# A nanobody and a cyclic nucleotide-binding domain protein

Our target was a cyclic nucleotide-binding domain protein from Bacteroidota: MSRFELFLKYPLFKGMSMDELFPLLTKVSLDFDNYTAGDLIFNKDIVCENLVFLLDGQVELENEQKEKRIAQGPELIVYTRLFGRKRNMPLTARALDNCSIMQIDRKSLLFLMRNSQTVLCNYLDLISDMIA

The starting nanobody, numbered sequentially along its chain, was: EVQLQASGGGFVQPGGSLRLSCAASGADYDDSAIGWFRQAPGKEREFVSAITLSSEPSHYYADSVKGRFTISRDNSKNTVYLQMNSLRAEDTATYYCAWLDFGRFSQESAYWGQGTQVTVSS

Folding the sequences together gives this model.
């Protein structure tokens, strides 16, 4: 299995084939970063400008009510607050071990949604499920 | 440093065949791919096919070429081929090969070869 096919594990891309997804990904910026235990990845004080994909490793997530959980890659950990009036990060994230993160900015998400009804519907599903 | 050299274009009648070659040096990472793209005058560059540079490669095709084009790789020569069969007038374009690095993956970060012209006309 190609490492590119791991993108299909995320709900944003469910129901797509790599024949559909691969060409779209070549037209957007993907920003990869690595972290080690104890690193602050982001906090709720900053503007939310990206989708955040946890690819590998464990992170501690803390919401605005100070409730904590552990996320383990693969997981899409930030997908809200790119649109609408409240644009601060919804969570603070701190690495618990060696972690790999991938980010897709708001402009790239808009491109994907304009060029794939599947991505658009998946994103709407993600947001709709969160508010239901 | 990645260097790419595309070749094999030419003139062919509808229904004919051509094989494009992409010689790639320095592009031998497991987390990457070689892709073929094409651009007709006045149109945006579009995806044609890609093959991953792993020991068990994956092969991807645009819907418009599935069943007619086959991508393959000769590891001993670091060369990727695009066999184009049942060519149609709408396949007329300049064909480019590109190396797509997984880490910072975009057309802006891709390494491109010079294009090779394919013309399908009677």
């Amino acid at each position: 299995m190609s490492r590119f096919e791991l993108f299909l594990k995320y709900p944003l891309f469910k129901g797509m084939s790599m024949d559909e997804l691969f060409p779209l990904l070549t037209k957007v910026s993907l920003d990869f970063d690595n972290y080690t235990a104890g690193d602050l990845i982001f906090n709720k004080d900053i503007v939310c400008e990206n989708l955040v994909f946890l690819l590998d490793g464990q992170v501690e997530l803390e919401n605005e009510q100070k409730e904590k959980r552990i996320a383990q890659g693969p997981e899409l950990i930030v997908y809200t607050r790119l649109f609408g009036r409240k644009r601060n990060m919804p969570l603070t994230a701190r690495a618990l071990d060696n972690c790999s993160i991938m980010q897709i900015d708001r402009k790239s998400l808009l491109f994907l949604m304009r060029n794939s009804q599947t991505v658009l519907c998946n994103y709407l599903d993600l947001i709709s499920d969160m508010i239901a | 440093e990645v260097q790419l050299q595309a070749s094999g274009g030419g003139f062919v009648q509808p229904g004919g065949s051509l094989r494009l070659s992409c010689a790639a040096s320095g592009a031998d990472y497991d987390d990457s791919a070689i892709g073929w793209f094409r651009q007709a005058p006045g149109k945006e560059r579009e995806f044609v096919s890609a093959i991953t540079l792993s020991s068990e490669p994956s092969h991807y095709y645009a819907d418009s070429v599935k069943g007619r084009f086959t991508i393959s790789r000769d590891n001993s020569k670091n060369t990727v081929y695009l066999q184009m069969n049942s060519l149609r007038a709408e396949d007329t374009a300049t064909y480019y090969c590109a190396w797509l690095d997984f880490g910072r993956f975009s057309q802006e970060s891709a390494y491109w070869g010079q294009g090779t012209q394919v013309t399908v006309s009677s």

Every effect on binding here was estimated from computed structures, and none was tested by experiment.

## The three loops and the target's N-terminal region

The first design carried p.Ser32Tyr in CDR1, and predicted affinity decreased. Like the serine, the tyrosine only grazed target Phe4, so the ring bought no new packing. Farther away, binder Ser58 lost its hydrogen bond to target Glu5, and binder Gln107 lost its side-chain hydrogen bond to target Thr26. The extra bulk may have nudged the nanobody out of position.

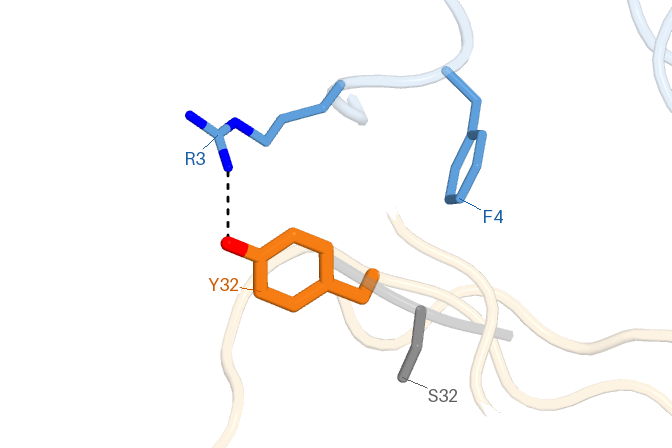
The mutation p.Ser32Tyr is shown with the old side chain in gray, the new one in orange, and target Arg3 and Phe4 in blue. Only one of the repeated predictions is pictured each time, with dashes for its possible hydrogen bonds; only those that persist from model to model count as bonds in the text.

With p.Asp31Ile/p.Leu100Met/p.Phe105Leu, predicted binding was reduced relative to the start. In CDR1, isoleucine still lay against target Arg3 but could not form the aspartate's salt bridge. In CDR3, Met100 kept the contact with target Phe22, while Leu105 had no lasting hold on the largely hydrophobic patch that phenylalanine had covered. Binder Gln107 also lost its side-chain bond to target Thr26. Any of these losses could have contributed.

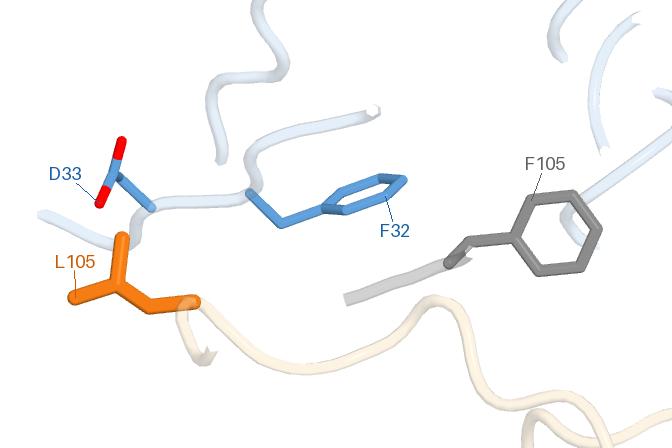
Here p.Phe105Leu appears near target Phe32 and Asp33, with the old binder superimposed on the new pose.

Next came p.Thr52Tyr/p.Ser58Tyr/p.Phe105Leu, which lowered predicted affinity. In CDR2, Tyr52 kept the contact with target Phe4, reached Ser2 and hydrogen-bonded to the Arg3 backbone, whereas Tyr58 gave up the serine's bond to target Glu5. Binder Leu105 sat on the hydrophobic patch but missed target Thr26, to which binder Gln107 again lost its side-chain bond. The gains around CDR2 apparently did not cover the losses.

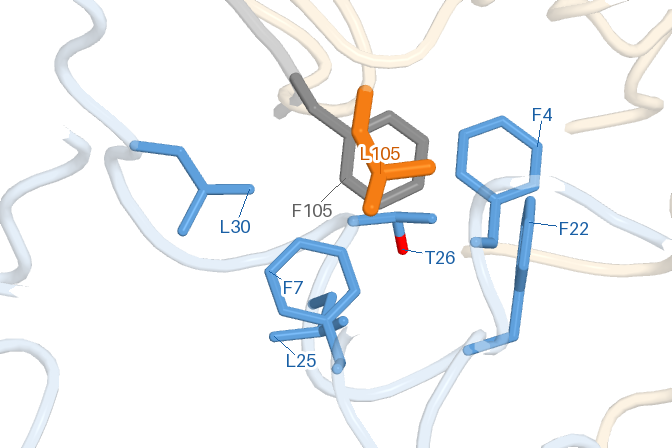
This view shows p.Phe105Leu among target Phe4, Phe7, Phe22, Leu25, Thr26 and Leu30.

For p.Ala33Ile/p.Gln107Lys, predicted affinity decreased sharply. The complex could not be modelled reliably, so we had only the old contacts to reason from. Ala33 in CDR1 had sat close to target Phe4 and Phe22, where isoleucine may have lacked room. Gln107 in CDR3 had bonded to target Thr26, and a lysine there might have been repelled by target Lys27.

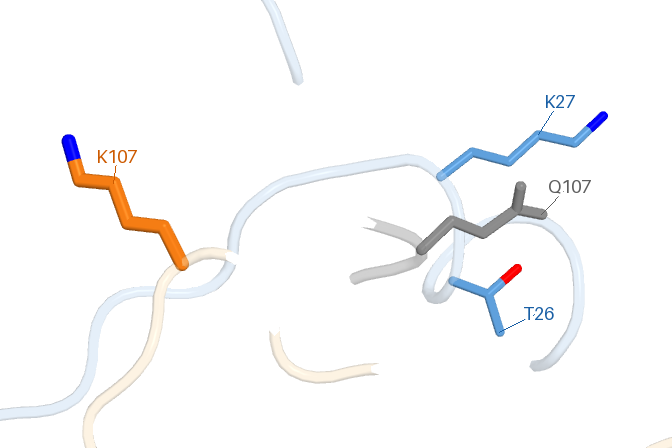
The mutation p.Gln107Lys is drawn beside target Thr26 and Lys27, with the variant superimposed on the earlier design's pose.

The single CDR2 mutation p.Ser58Gln left predicted binding essentially unchanged. Serine had hydrogen-bonded to target Glu5, and the longer glutamine rested against that residue instead, which suggested that this bond was replaceable. The starting nanobody remained the running best.

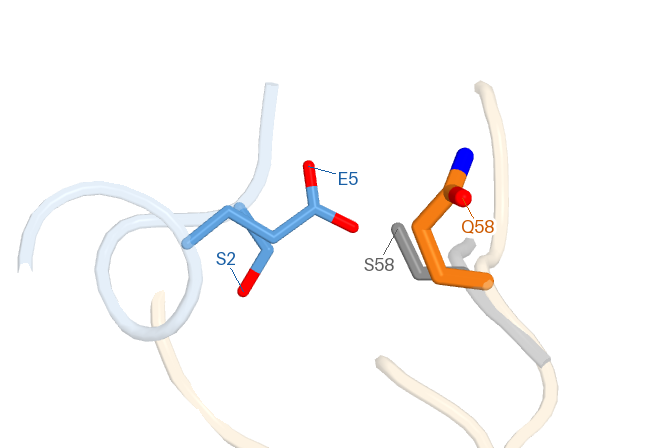
Target Ser2 and Glu5 are shown next to p.Ser58Gln.

## CDR3 and the hydrophobic patch

Then p.Phe105Leu was tried alone, and predicted affinity increased, making this design the running best. Leucine touched the same target residues as phenylalanine had: Phe4, Phe22, Leu25, Thr26 and Leu30. The contacts therefore did not explain the gain, though a smaller, branched side chain may have fitted more comfortably among the rings. The earlier combinations containing this mutation had probably been held back by its companions.

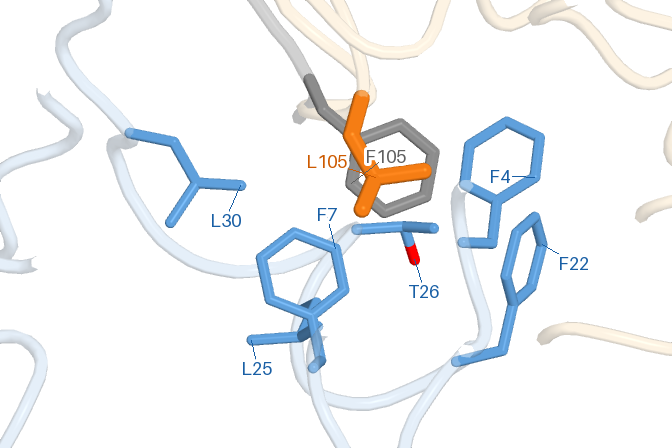
Target Phe4, Phe7, Phe22, Leu25, Thr26 and Leu30 surround p.Phe105Leu.

On that background, p.Leu100Phe/p.Gly103Glu improved predicted binding. Phe100 kept leucine's contact with target Phe22 and extended to Thr26. Glu103 laid its side chain against target Phe32, which glycine had scarcely reached, and binder Ala33 settled against target Phe22. Fuller packing was a plausible cause, although neither mutation was isolated. Both joined Leu105 in the running best.

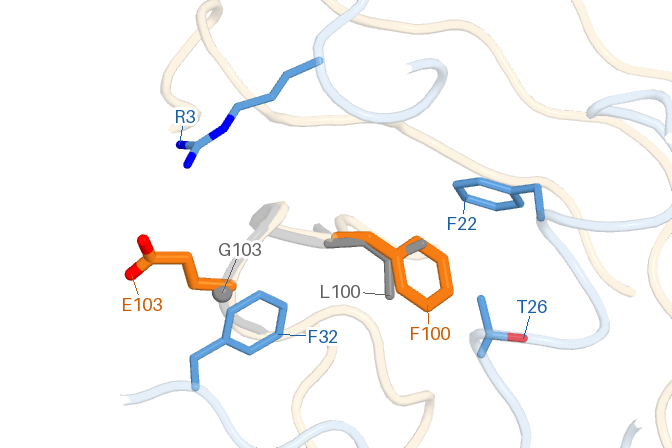
The pair p.Leu100Phe/p.Gly103Glu is shown with target Arg3, Phe22, Thr26 and Phe32.

## CDR1 beside target Phe4 and Phe22

In CDR1, p.Ala33Val caused a large decrease in predicted affinity. Alanine had nestled against both Phe4 and Phe22 of the target. Valine retained only Phe22, and the salt bridge between binder Asp31 and target Arg3 disappeared. The space seemed too tight for even a modest branched side chain, however suitable its hydrophobic character.

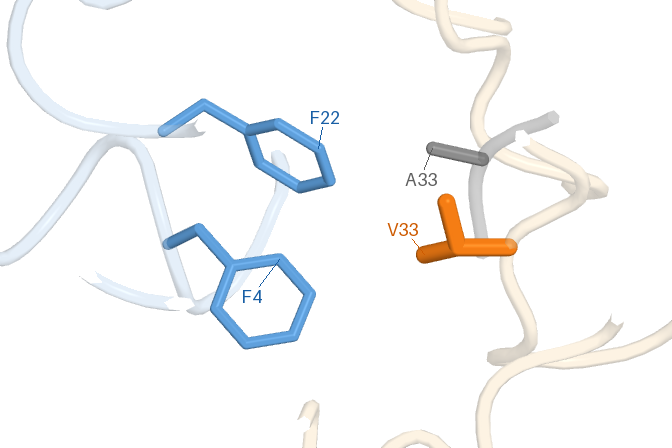
Here p.Ala33Val is seen beside target Phe4 and Phe22.

Predicted binding was also greatly reduced by p.Asp31Gly/p.Ala33Gly. No dependable arrangement of the complex emerged. The glycines removed the charge that had paired with target Arg3 and the methyl group that had met target Phe4 and Phe22, and they may also have loosened the loop.

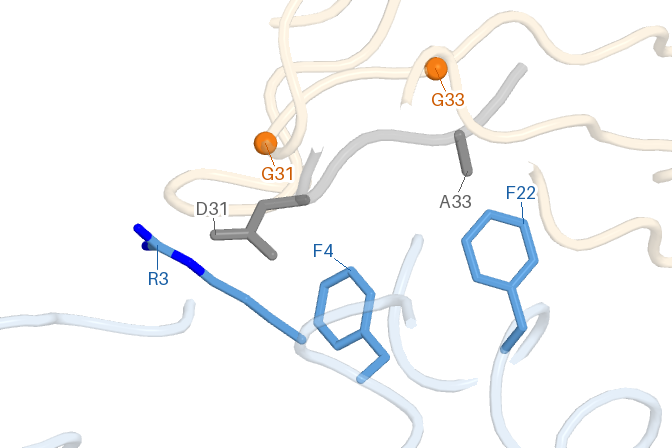
The pair p.Asp31Gly/p.Ala33Gly appears with target Arg3, Phe4 and Phe22.

## CDR3 along target Thr26 to Val28

Back in CDR3, p.Ser106Asn made no appreciable difference to predicted affinity. Serine had only brushed target Thr26 and Val28, while asparagine leaned on Val28 and hydrogen-bonded to its backbone. Such a bond may do little more than replace one to water. The mutation was not kept at this step.

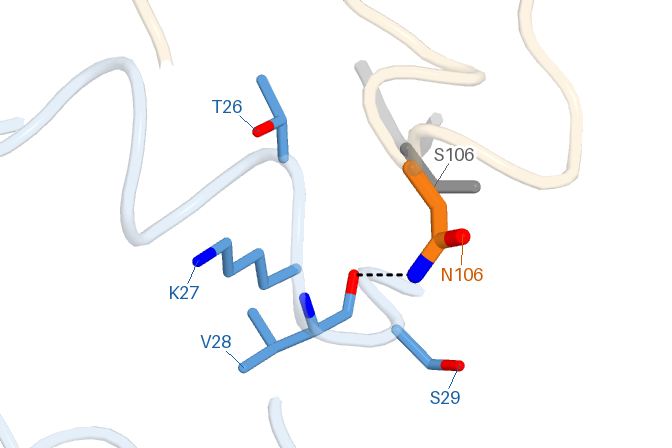
Target Thr26, Lys27, Val28 and Ser29 are drawn around p.Ser106Asn.

The design with p.Ala33Trp/p.Asp101Leu/p.Gln107Leu showed strongly reduced predicted binding. Trp33 reached target Phe4, Phe22 and Thr26, but binder Phe100 lost its contacts with the latter two, and binder Leu105 also left Thr26. The large indole had plausibly displaced CDR3. Binder position 101 stayed peripheral, and Leu107 kept the backbone bond to target Thr26 but had no polar side chain to bond with.

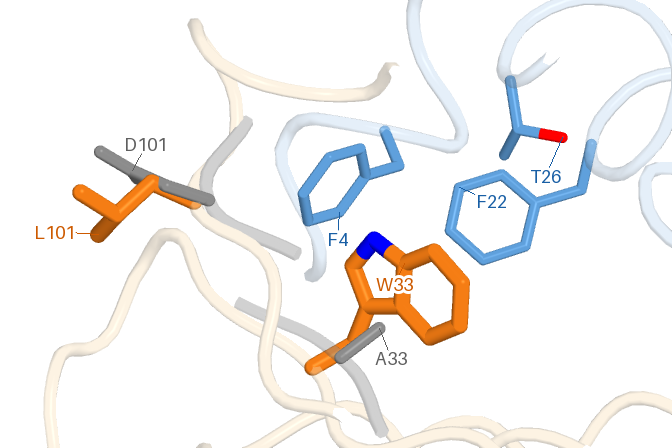
This view shows p.Ala33Trp/p.Asp101Leu with target Phe4, Phe22 and Thr26.

Predicted affinity decreased with p.Asp101Lys/p.Ser106Pro. Lys101, like the aspartate, hardly met target Phe4, and Pro106 made no persistent contact. The larger changes were next door: binder Leu105 lost touch with target Thr26, and binder Gln107 lost its backbone and side-chain hydrogen bonds to it. Proline's restricted backbone may have bent this stretch away, though the charge reversal could also have mattered.

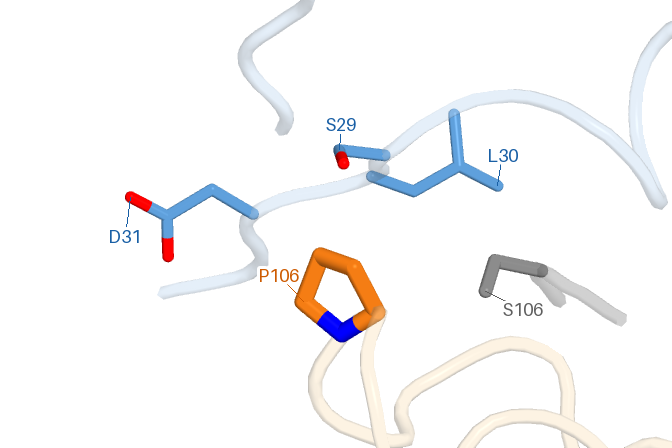
Here p.Ser106Pro is shown near target Ser29, Leu30 and Asp31, with the old binder superimposed on the new pose.

After p.Gln107Glu, predicted binding was about the same. Glutamate preserved the backbone bond to target Thr26, lost the side-chain bond and formed a salt bridge with target Lys27. It looked like an even trade, and the running best stood.

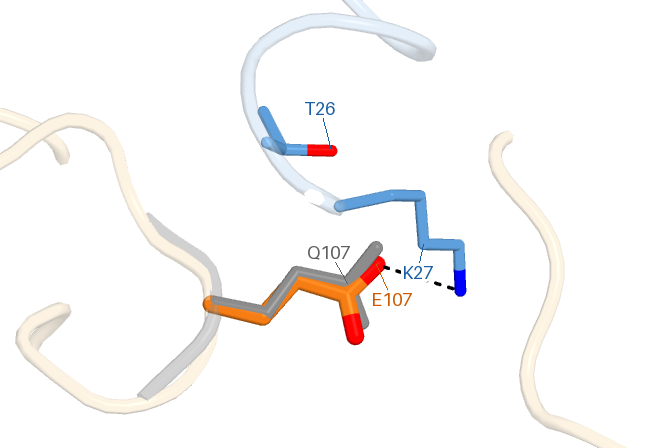
Target Thr26 and Lys27 are shown beside p.Gln107Glu.

## The aromatic center and its polar rim

The combination p.Ser32Asp/p.Leu105Met/p.Ser106Gly left predicted affinity roughly level and was not carried forward. Met105 covered much the same patch as leucine, gaining target Phe7 and losing Thr26. Binder positions 32 and 106 remained marginal, while binder Glu103 gained a salt bridge to target Arg3. In this company, at least, the patch seemed to tolerate another aliphatic side chain.

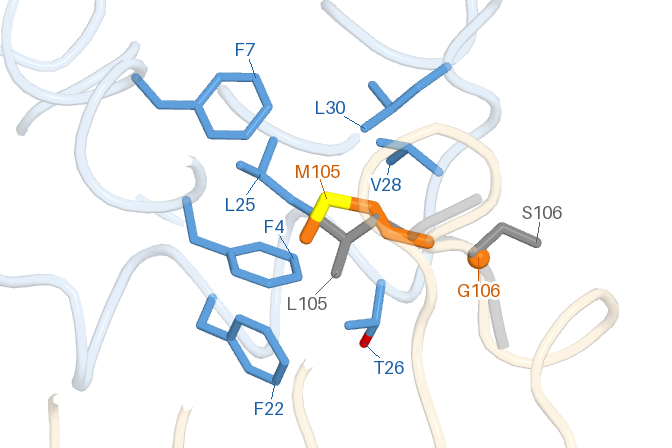
The mutations p.Leu105Met/p.Ser106Gly appear among target Phe4, Phe7, Phe22, Leu25, Thr26, Val28 and Leu30.

With p.Ala33Asp/p.Glu103Arg/p.Ser106Thr, predicted affinity fell steeply. The nanobody's placement was uncertain, so any explanation was tentative. Binder Asp33 would have put a charge where alanine had met target Phe4 and Phe22. Arg103, replacing the glutamate on target Phe32, would have brought a like charge near target Arg3. Binder Ser106 had offered little contact to lose.

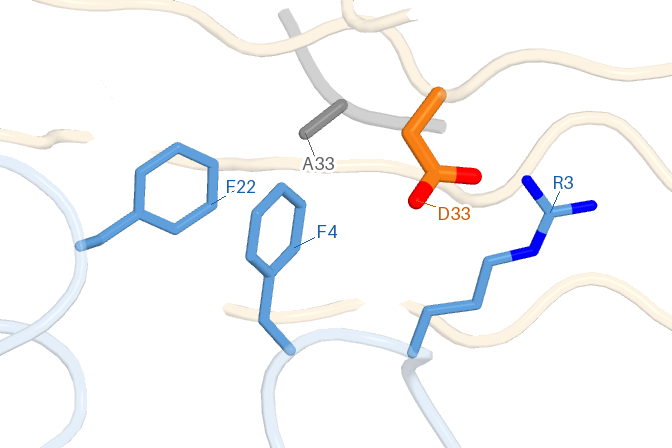
Target Arg3, Phe4 and Phe22 are drawn around p.Ala33Asp.

The pair p.Ala50Gln/p.Phe100Val reduced predicted binding greatly, and again the modelled complex could not be trusted. Both original binder residues, Ala50 in CDR2 and Phe100 in CDR3, had rested on target Phe22. Glutamine may have crowded that ring, while valine may have been too short to reach it as leucine and phenylalanine had.

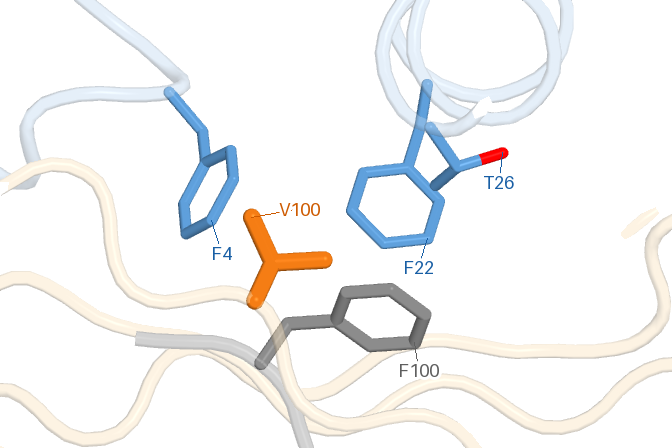
Here p.Phe100Val is shown with target Phe4, Phe22 and Thr26.

With p.Asp101Glu/p.Ser106Asn/p.Gln107Glu in CDR3, predicted affinity increased, and all three mutations entered the running best. Glu101, like aspartate, only skimmed target Phe4. Asn106 added a hydrogen bond to the backbone of target Val28, and Glu107 exchanged its side-chain bond to target Thr26 for a salt bridge with Lys27, keeping the backbone bond. Elsewhere, binder Glu103 paired with target Arg3, and binder Tyr60 closed against target Glu5. Since Asn106 and Glu107 had each been neutral alone, the gain may have come from their combination, from an indirect effect of Glu101, or both.

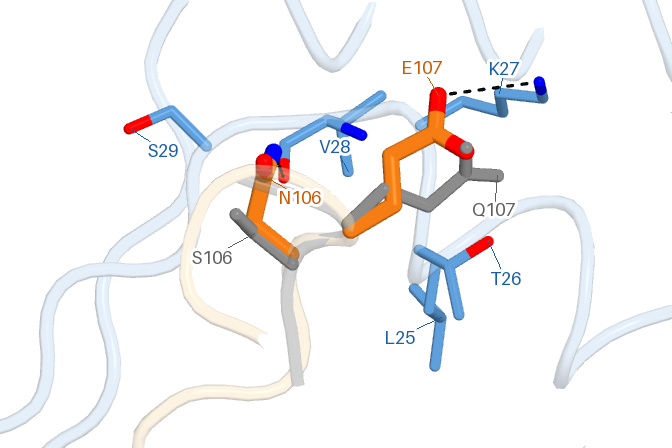
The mutations p.Ser106Asn/p.Gln107Glu are drawn along target Leu25, Thr26, Lys27, Val28 and Ser29.

## The whole interface

That design was the best overall, with predicted binding greatly improved over the start. It carried p.Leu100Phe/p.Asp101Glu/p.Gly103Glu/p.Phe105Leu/p.Ser106Asn/p.Gln107Glu, all in CDR3, and its sequence was: EVQLQASGGGFVQPGGSLRLSCAASGADYDDSAIGWFRQAPGKEREFVSAITLSSEPSHYYADSVKGRFTISRDNSKNTVYLQMNSLRAEDTATYYCAWFEFERLNEESAYWGQGTQVTVSS

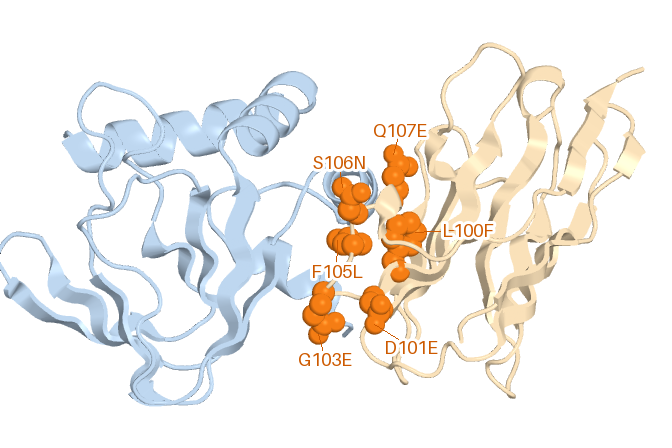
The whole final complex is shown with the target in pale blue, the binder in pale orange, and side chains that differ from the start as orange spheres.

So what did this target want? The predictions favored well-fitted hydrophobic cover for the surface around target Phe4, Phe7 and Phe22. On the binder, that meant leucine in preference to phenylalanine at 105, aromatic rings at 47, 60, 100 and 102, and small alanines at 33 and 50.

Around that center, the favored design matched the target's charges. Binder Asp31 and Glu103 paired with target Arg3, binder Glu107 with target Lys27, and binder Lys66 with target Asp19. Hydrogen bonds tied binder Asn106 to the backbone of target Val28, and the backbone of binder Glu107 to that of target Thr26.

The predictions argued most strongly against replacing binder Ala33: every design that did so fared far worse, although only valine was tested alone. They also disfavored tyrosine at binder position 32 and, on the evidence of combinations only, losing the acid at 31, enlarging 50 while shrinking 100, placing proline at 106, or adding positive charge to CDR3.